Target, a recombinase domain-containing protein from Alteromonadales: MNRKEQLTQHQQVLEAIKKIVKNYGRCSPPSYKQAAAALNAQQAKTTWGNEWTPQRLLRFLQRRGYSGLHGVQAELNGRPKKLR

Starting nanobody, numbered sequentially along its chain: QVQLAESGGGLVQAGGSLRLSCAASGRISSFYAMGWFRQAPGKERDFVAGILSSRGGTYYADSVKGRFTITRDNYKNTLYLQMDSLKPEDTAVYYCKGVSLSSSGDYLRSVWGQGTLVTVSS

Predicted complex (target, then binder):
């Protein structure tokens, strides 16, 4: 997988995470287990053989400038995405 | 480990309806998320619809929105897919998927059913 394909896939995954958080509600984000399970339930096994784990999800979000799922929810609610 | 078995596939004319069932050998409440996928001959397995175990709602591929409805019955331990306004392009083997924790609790595990064939004739 070349760099352009990798970046496109990462953006698609980020948009899926945002939908999961948005649909979960505004009071609290889903747990990492819930969010990772939702990603696995929505993705065909054609992507790189690895399923999402809570740890992979946290690292993925941190690499994109989020503190975690709470940071994603904060951004969707109009707040800074880096909440520590 | 909970096992999944699909049923309800068959031959139907375009514009018709079918309801697929996915029976679990145990409690479907143990899955964090469940979903339906389909695979047409010579194509990759595509997402159709998903449902989360608590809040977070339902999700649909654009091609089936407004025509398909995913539901879950925790009492009967069964996931359903109501398919209305069927088109020939909906012809595929339909698979049920569940996502739960491993026994150790360290990772997520996906469980797939065997598939049920849906054929939509014009």
């Amino acid at each position: 997988m070349n760099r352009k394909e990798q970046l496109t896939q990462h953006q698609q995954v980020l948009e899926a995470i945002k939908k999961i958080v948005k649909n979960y509600g505004r009071c609290s984000p889903p747990s990492y287990k819930q969010a990772a399970a939702a990603l696995n339930a929505q993705q065909a096994k054609t992507t790189w053989g690895n399923e999402w784990t809570p740890q992979r999800l946290l690292r993925f979000l941190q690499r994109r400038g989020y503190s975690g799922l709470h940071g994603v929810q904060a951004e969707l609610n109009g707040r800074p995405k880096k909440l520590r | 480990q909970v096992q999944l078995a699909e049923s309800g596939g068959g031959l139907v004319q375009a514009g018709g309806s079918l309801r697929l069932s996915c029976a679990a050998s145990g409690r479907i409440s143990s899955f964090y998320a469940m979903g339906w996928f389909r695979q047409a001959p010579g194509k990759e397995r595509d997402f159709v619809a998903g449902i989360l175990s608590s809040r977070g709602g339902t999700y649909y591929a654009d091609s089936v929105k407004g025509r398909f409805t995913i539901t879950r019955d925790n009492y009967k331990n069964t996931l359903y897919l109501q398919m209305d306004s069927l088109k020939p392009e909906d012809t595929a083997v339909y698979y049920c998927k569940g996502v739960s924790l491993s026994s150790s609790g360290d990772y997520l595990r996906s469980v797939w059913g065997q598939g049920t064939l849906v054929t939509v004739s014009s």

All structures and binding changes described here were predicted by a computational model, not observed experimentally.

## Variant 1: Y59I/S110R

The binder's Tyr59, in CDR2, lay against target Lys19, Ile20, Asn23 and Gln42 and hydrogen-bonded to Asn23. Its Ser110, in CDR3, hydrogen-bonded to target Glu51. Replacing both sharply reduced predicted binding, so the starting design remained the baseline. The model could not place the variant with confidence. Arginine might seem a natural partner for glutamate, but it needs far more room than serine; either substitution could have been responsible.

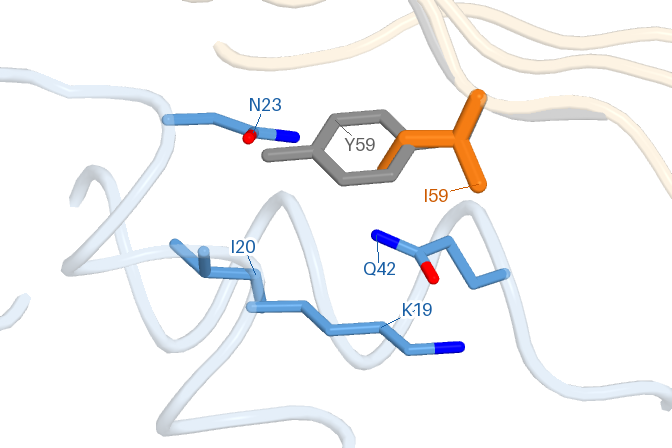
Y59I near target Lys19, Ile20, Asn23 and Gln42, overlaid on the baseline pose, with the old side chain gray, the new one orange and target residues blue. In every panel, a dashed line is a polar contact in that particular model; the discussion ignores those that don't recur across predictions.

## Variant 2: Y59N/D106L

Tyr59 gave way to a small amide, while Asp106, a CDR3 residue with no consistent target contact, became leucine. Predicted binding was essentially unchanged, and neither substitution was kept. Asn59 hydrogen-bonded to target Asn23 and Gln42 and touched Tyr24; Leu106 found no partner. Elsewhere, the salt bridge from binder Lys97 to target Glu51 was among the contacts lost, so gains and losses may have cancelled.

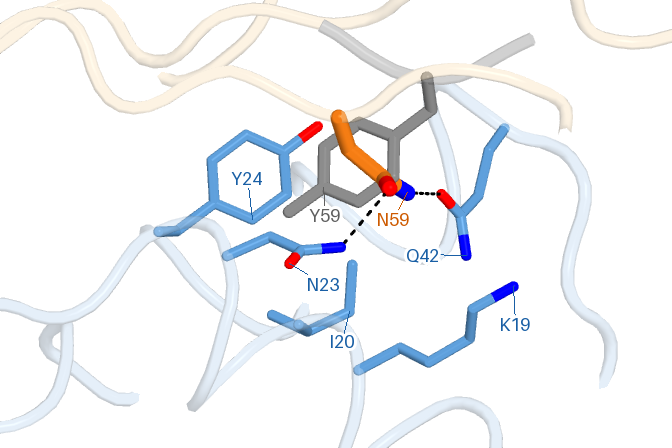
Y59N with target Lys19, Ile20, Asn23, Tyr24 and Gln42.

## Variant 3: Y59R/K97G

Arginine at 59 was paired with glycine in place of CDR3's Lys97, which bonded to the backbone of target Asn40 and Gln43 and formed the Glu51 salt bridge. By the model, this variant was far less likely to bind. No reliable pose emerged. Glycine cannot replace lysine's side-chain bonds, and arginine may have been repelled by target Lys19, but the two effects could not be separated.

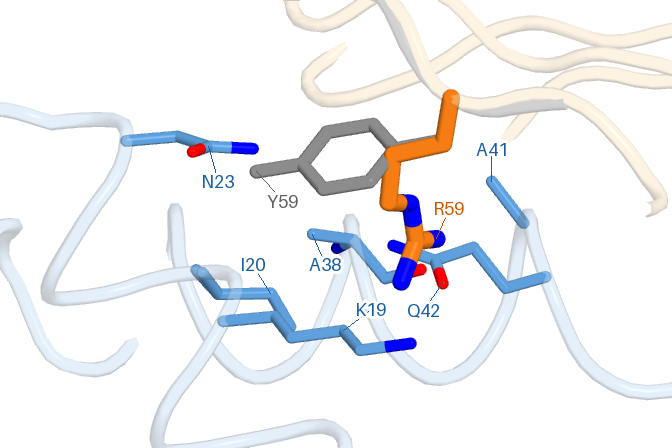
Y59R, overlaid on the baseline pose, among target Lys19, Ile20, Asn23, Ala38, Ala41 and Gln42.

## Variant 4: Y59F

This substitution removed only the hydroxyl from Tyr59, the binder's hydrogen-bond partner for target Asn23. Predicted binding stayed about the same, as did the baseline. Phe59 still rested against target Lys19, Ile20 and Gln42 but lost Asn23, suggesting that this hydrogen bond contributed little.

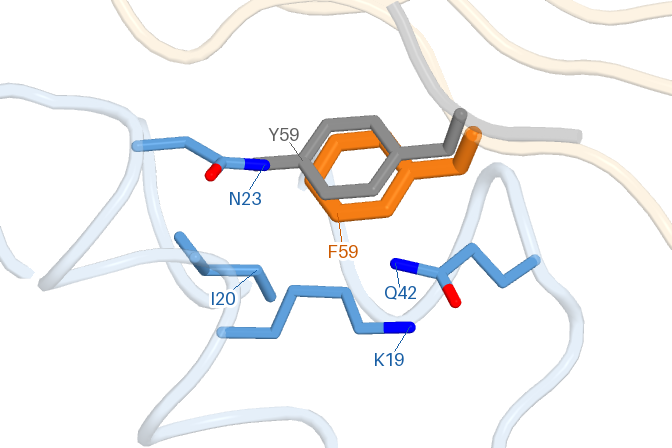
Y59F beside target Lys19, Ile20, Asn23 and Gln42.

## Variant 5: L101D

Leu101 in CDR3 leaned against target Lys33. Changing it to aspartate was predicted to strengthen binding, and this variant became the baseline. Asp101 formed a salt bridge with Lys33, while new hydrogen bonds joined binder Arg55 to the target's Tyr24 backbone and the binder's Gly105 backbone to Lys33. Leucine can only complement a lysine's hydrocarbon stem, so pairing with its charged tip probably explains the gain.

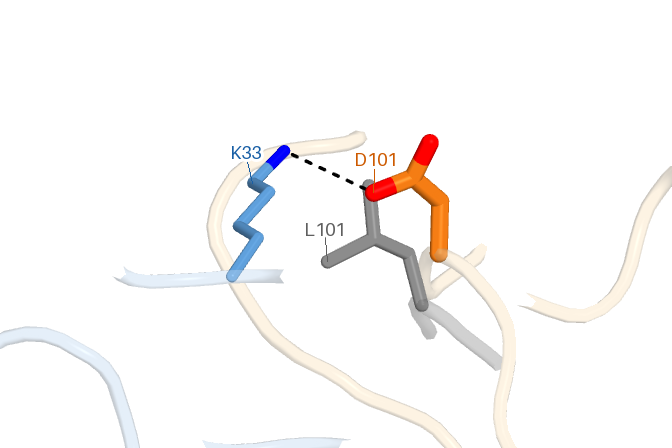
L101D next to target Lys33.

## Variant 6: Y32L/L52Y

In the new baseline, CDR1's Tyr32 touched target Lys33, Gln34 and Ala37, and CDR2's Leu52 touched Ala38. Exchanging the two residue types improved predicted binding, and both joined Asp101 in the baseline.

Leu32 retained Lys33 and Ala37, while Tyr52 kept Ala38 and reached target Gln42 with a hydrogen bond. Binder Arg55 gained a bond to the target's Ser28 backbone and Asp101 nestled against Lys33, though the Gly105 bond disappeared. Tyrosine's reach and leucine's smaller bulk may both have helped; neither was tested alone.

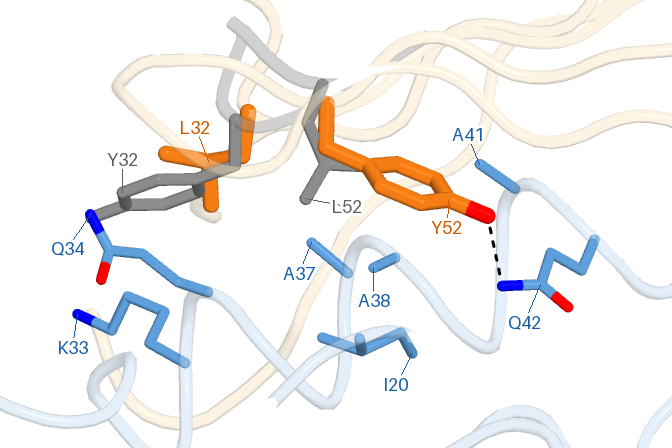
Y32L/L52Y with target Ile20, Lys33, Gln34, Ala37, Ala38, Ala41 and Gln42.

## Variant 7: L108K

CDR3's Leu108 covered target Lys33, Ala36 and Ala37. Lysine in its place was predicted to weaken binding, and the baseline stood. Lys108 made no lasting contact, plausibly because a positive charge suits neither alanines nor another lysine. CDR2 also loosened: Arg55 lost target Tyr24 and Ser28, and Gly56 lost its backbone hydrogen bond to Asn23.

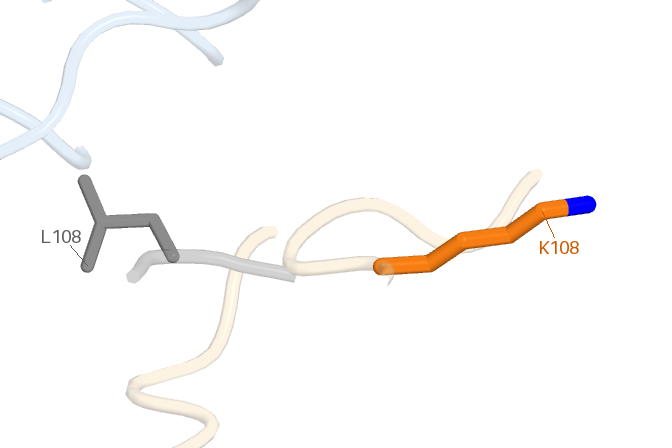
L108K, with the baseline binder overlaid on the new pose and no target residue near enough to draw.

## Variant 8: R55I/K97A

Binder Arg55 lay against target Tyr24 and bonded to the Ser28 backbone, while Lys97 held target Asn40, Gln43 and Glu51. With nonpolar residues at both positions, predicted binding fell steeply, and the pair was dropped. The model settled on no dependable complex. Neither new side chain can donate a hydrogen bond, a likely cause, although the cost of each remained unknown.

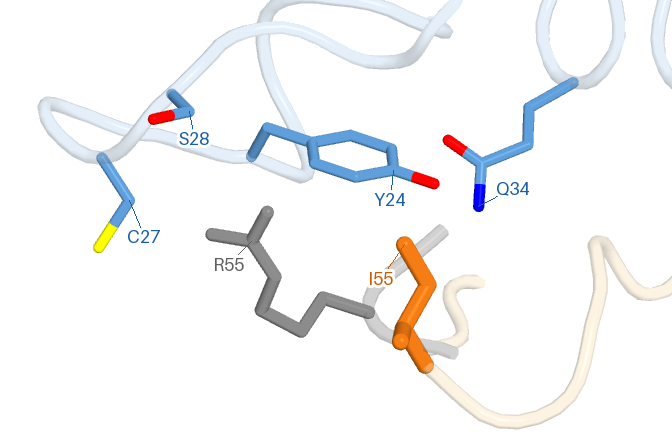
R55I, overlaid on the baseline pose, near target Tyr24, Cys27, Ser28 and Gln34.

## Variant 9: L32I/D101N

Two conservative substitutions were combined: isoleucine for Leu32, which touched target Lys33 and Ala37, and asparagine for Asp101, the salt-bridge partner of Lys33. The model rated the result much less likely to bind, and it was set aside. Ile32 kept leucine's contacts and added Gln34. Asn101 still touched Lys33 but had no charge to pair with it, and the CDR2 bonds to target Ser28 and Asn23 vanished. The missing charge fits the lesson of variant 5, though isoleucine may have contributed.

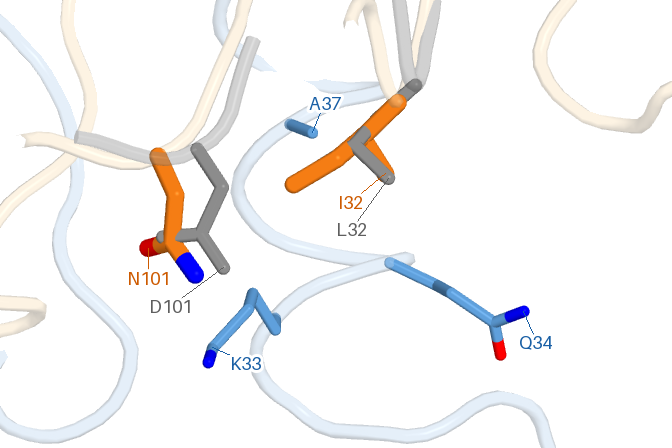
L32I/D101N with target Lys33, Gln34 and Ala37.

## Variant 10: G35N/G56W

Gly35 in CDR1 only grazed target Ala41, and Gly56 in CDR2 bonded through its backbone to Asn23. Giving both a side chain greatly reduced predicted binding, so the glycines stayed. The variant had no convincing pose. Glycine fits tight spaces and permits unusual backbone angles, so crowding or strain at either site was plausible.

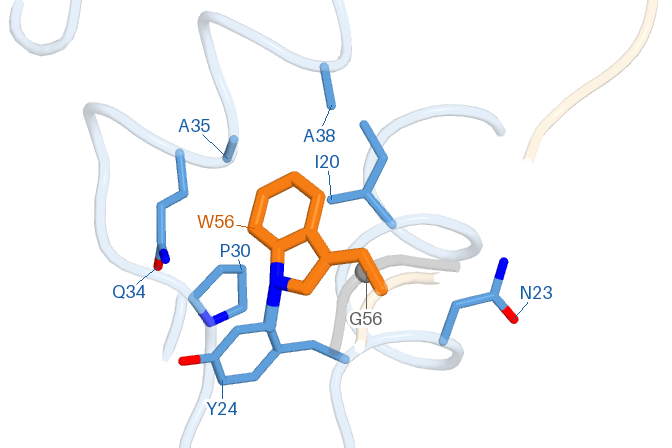
G56W with target Ile20, Asn23, Tyr24, Pro30, Gln34, Ala35 and Ala38.

## Variant 11: L108F

Here Leu108, lying over target Lys33, Ala36 and Ala37, became a larger hydrophobic residue. The substitution was predicted to weaken binding considerably and was not retained. Phe108 kept all three contacts and added target Pro54, and the binder's Thr58 backbone bonded to Asn23. However, Arg55 and Gly56 lost the same contacts as in variant 7. Perhaps the ring fitted locally at the expense of CDR2's seating.

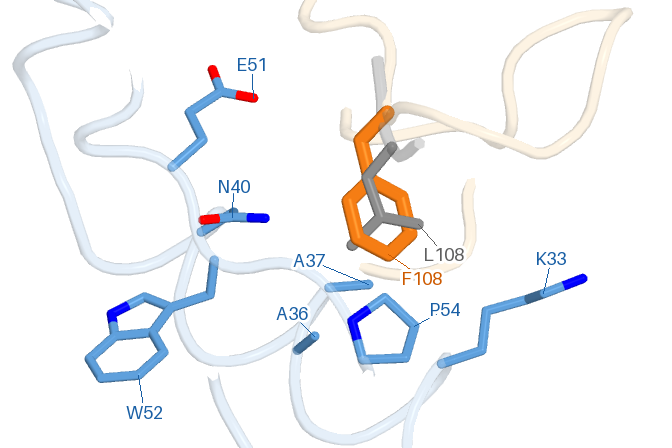
L108F among target Lys33, Ala36, Ala37, Asn40, Glu51, Trp52 and Pro54.

## Variant 12: L32F/Y59F

Phenylalanine replaced both Leu32, which sat on target Lys33 and Ala37, and Tyr59, which by now hydrogen-bonded to Lys19 and touched Gln42. Predicted binding was reduced, leaving the baseline in place. Phe32 made the same contacts as leucine, Phe59 touched Lys19 and Asn23, and the CDR2 bonds to Ser28 and Asn23 were again lost. Y59F had been neutral earlier, which casts suspicion on the ring at 32, but the surroundings of position 59 had since changed.

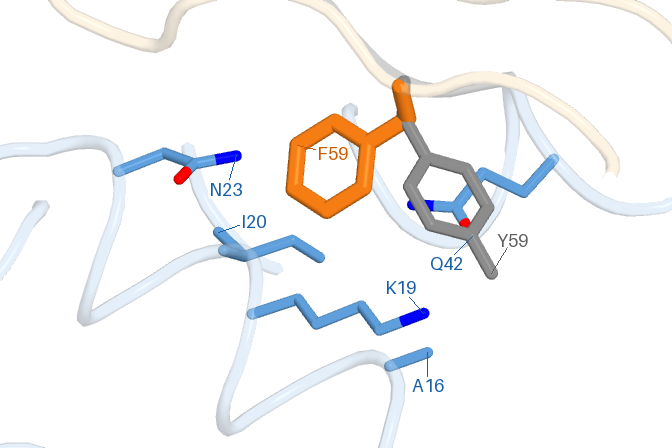
Y59F near target Ala16, Lys19, Ile20, Asn23 and Gln42.

## Variant 13: K97W

Lys97, with its bonds to target Glu51 and the Asn40 and Gln43 backbone, was now changed on its own. Tryptophan made the nanobody far less likely to bind, by the model, and was rejected. No trustworthy pose was found. A rigid, neutral ring probably could not stand in for a slender amine donating several hydrogen bonds, an explanation also consistent with the glycine and alanine variants.

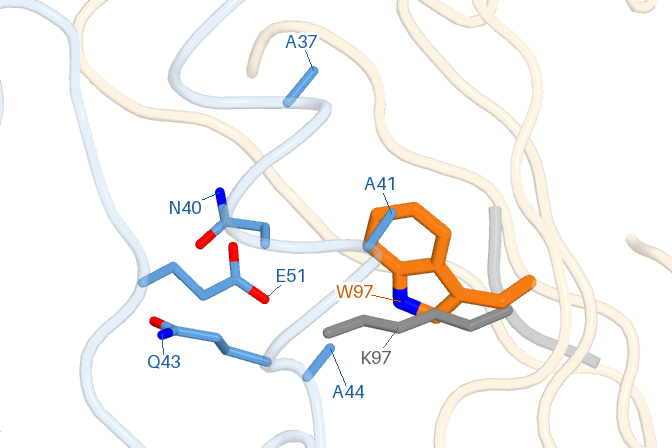
K97W with target Ala37, Asn40, Ala41, Gln43, Ala44 and Glu51.

## Variant 14: T58Q

Thr58 in CDR2 only brushed target Asn23. Glutamine left predicted binding virtually unchanged and was not carried forward. The longer side chain found no stable partner, suggesting that it pointed into solvent.

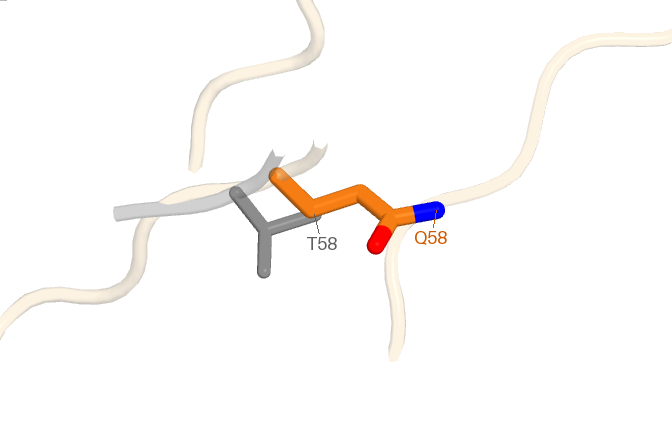
T58Q, with no target residue near enough to draw.

## Variant 15: Y59V/L108K

Valine replaced Tyr59, which contacted target Lys19 and Gln42, and lysine again replaced Leu108 over Lys33, Ala36 and Ala37. Together they were predicted to strengthen binding, and the variant became the baseline.

The binder shifted on the target. Val59 touched only Gln42, and Lys108 had no steady partner. Binder Tyr52 gave up its Gln42 bond, settled against Ile20 and hydrogen-bonded to the backbone of Ile20 and Tyr24, while Arg55 left Tyr24 and Ser28. Since L108K alone had lowered predicted binding from the same baseline, valine made the difference, probably by leaving room for Tyr52 to move. Whether Lys108 helped in this pose was not tested.

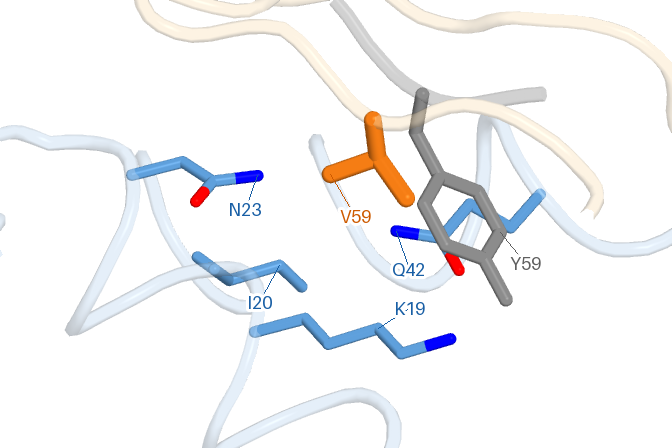
Y59V beside target Lys19, Ile20, Asn23 and Gln42.

## Variant 16: Y52L/D101L

Two positions returned to their original leucines: Tyr52, which touched target Ile20, Tyr24 and Ala38 and made two backbone bonds, and Asp101, paired with Lys33. Predicted binding was greatly reduced, so the baseline held. Leu52 touched Tyr24, Gln34 and Ala38, and Leu101 touched Lys33, but the hydrogen bonds and salt bridge were gone, as was binder Ser53's contact with Tyr24. Nonpolar contact apparently could not replace the polar interactions.

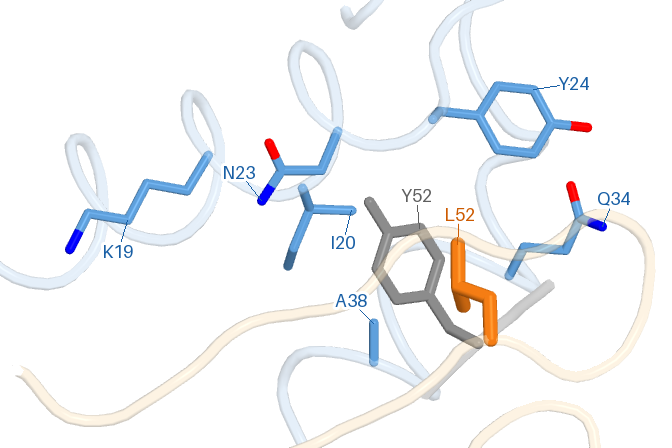
Y52L with target Lys19, Ile20, Asn23, Tyr24, Gln34 and Ala38.

## Variant 17: L32G/G35Y

Leu32, resting on target Lys33 and Ala37, lost its side chain, while Gly35, at the edge of Ala41, gained a large one. The pair was predicted to weaken binding severely and was discarded. The model gave no confident placement. Lost packing at 32, crowding at 35, or both could account for this.

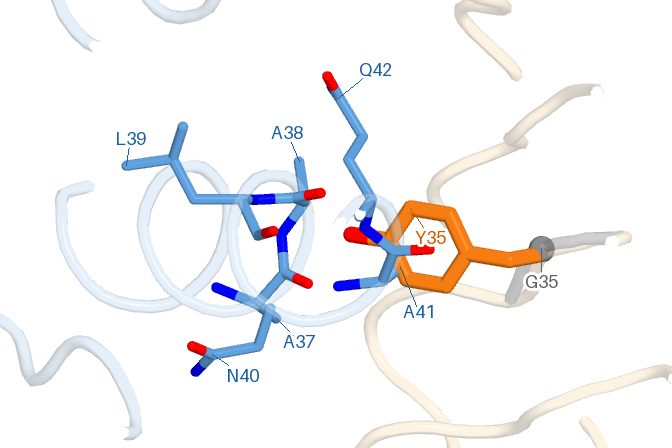
G35Y, overlaid on the baseline pose, near target Ala37, Ala38, Leu39, Asn40, Ala41 and Gln42.

## What the predictions favor

The best design was variant 15, carrying Y32L/L52Y/Y59V/L101D/L108K. Its predicted binding was much improved over the start, with moderate confidence in the modelled interface.

Final sequence: QVQLAESGGGLVQAGGSLRLSCAASGRISSFLAMGWFRQAPGKERDFVAGIYSSRGGTVYADSVKGRFTITRDNYKNTLYLQMDSLKPEDTAVYYCKGVSDSSSGDYKRSVWGQGTLVTVSS

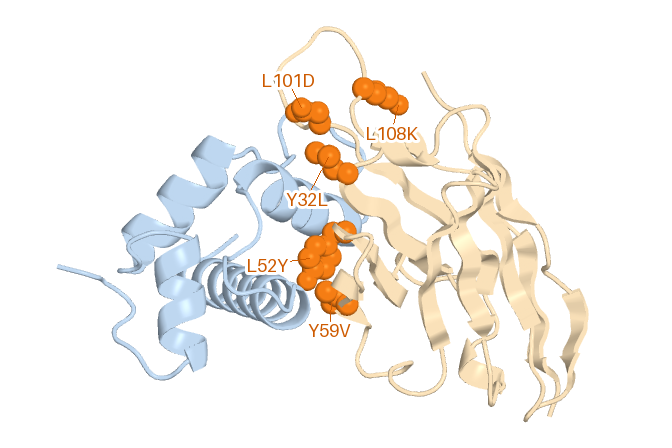
The final complex, with the target pale blue, the binder pale orange and side chains that differ from the start as orange spheres.

The predictions favored a binder that covered the target's alanine-rich helix with compact side chains: Leu32, Ala33 and Val99 met Ala37, and Val99 also reached Asn40 and Ala41. Framework residues Phe37, Arg45, Phe47 and Trp112, never varied, covered target Ala41 through Ala44.

Around this surface, the model preferred well-placed polar groups: a negative charge at 101 for target Lys33, lysine at 97 for the Asn40 and Gln43 backbone, and tyrosine at 52 for Ile20 and Tyr24, with a small valine at 59 alongside. Binder Ser110 also bonded to target Glu51, and Asp62 paired with Lys19. Binder Arg55 ended near target Arg26, a possible source of repulsion.

The predictions argued against replacing Lys97, neutralizing Asp101 or putting phenylalanine at 108 and, from paired substitutions only, against enlarging Gly35 or Gly56. Lysine at 108 was favored only in the company of Val59, so each substitution is best judged in the context of the whole pose.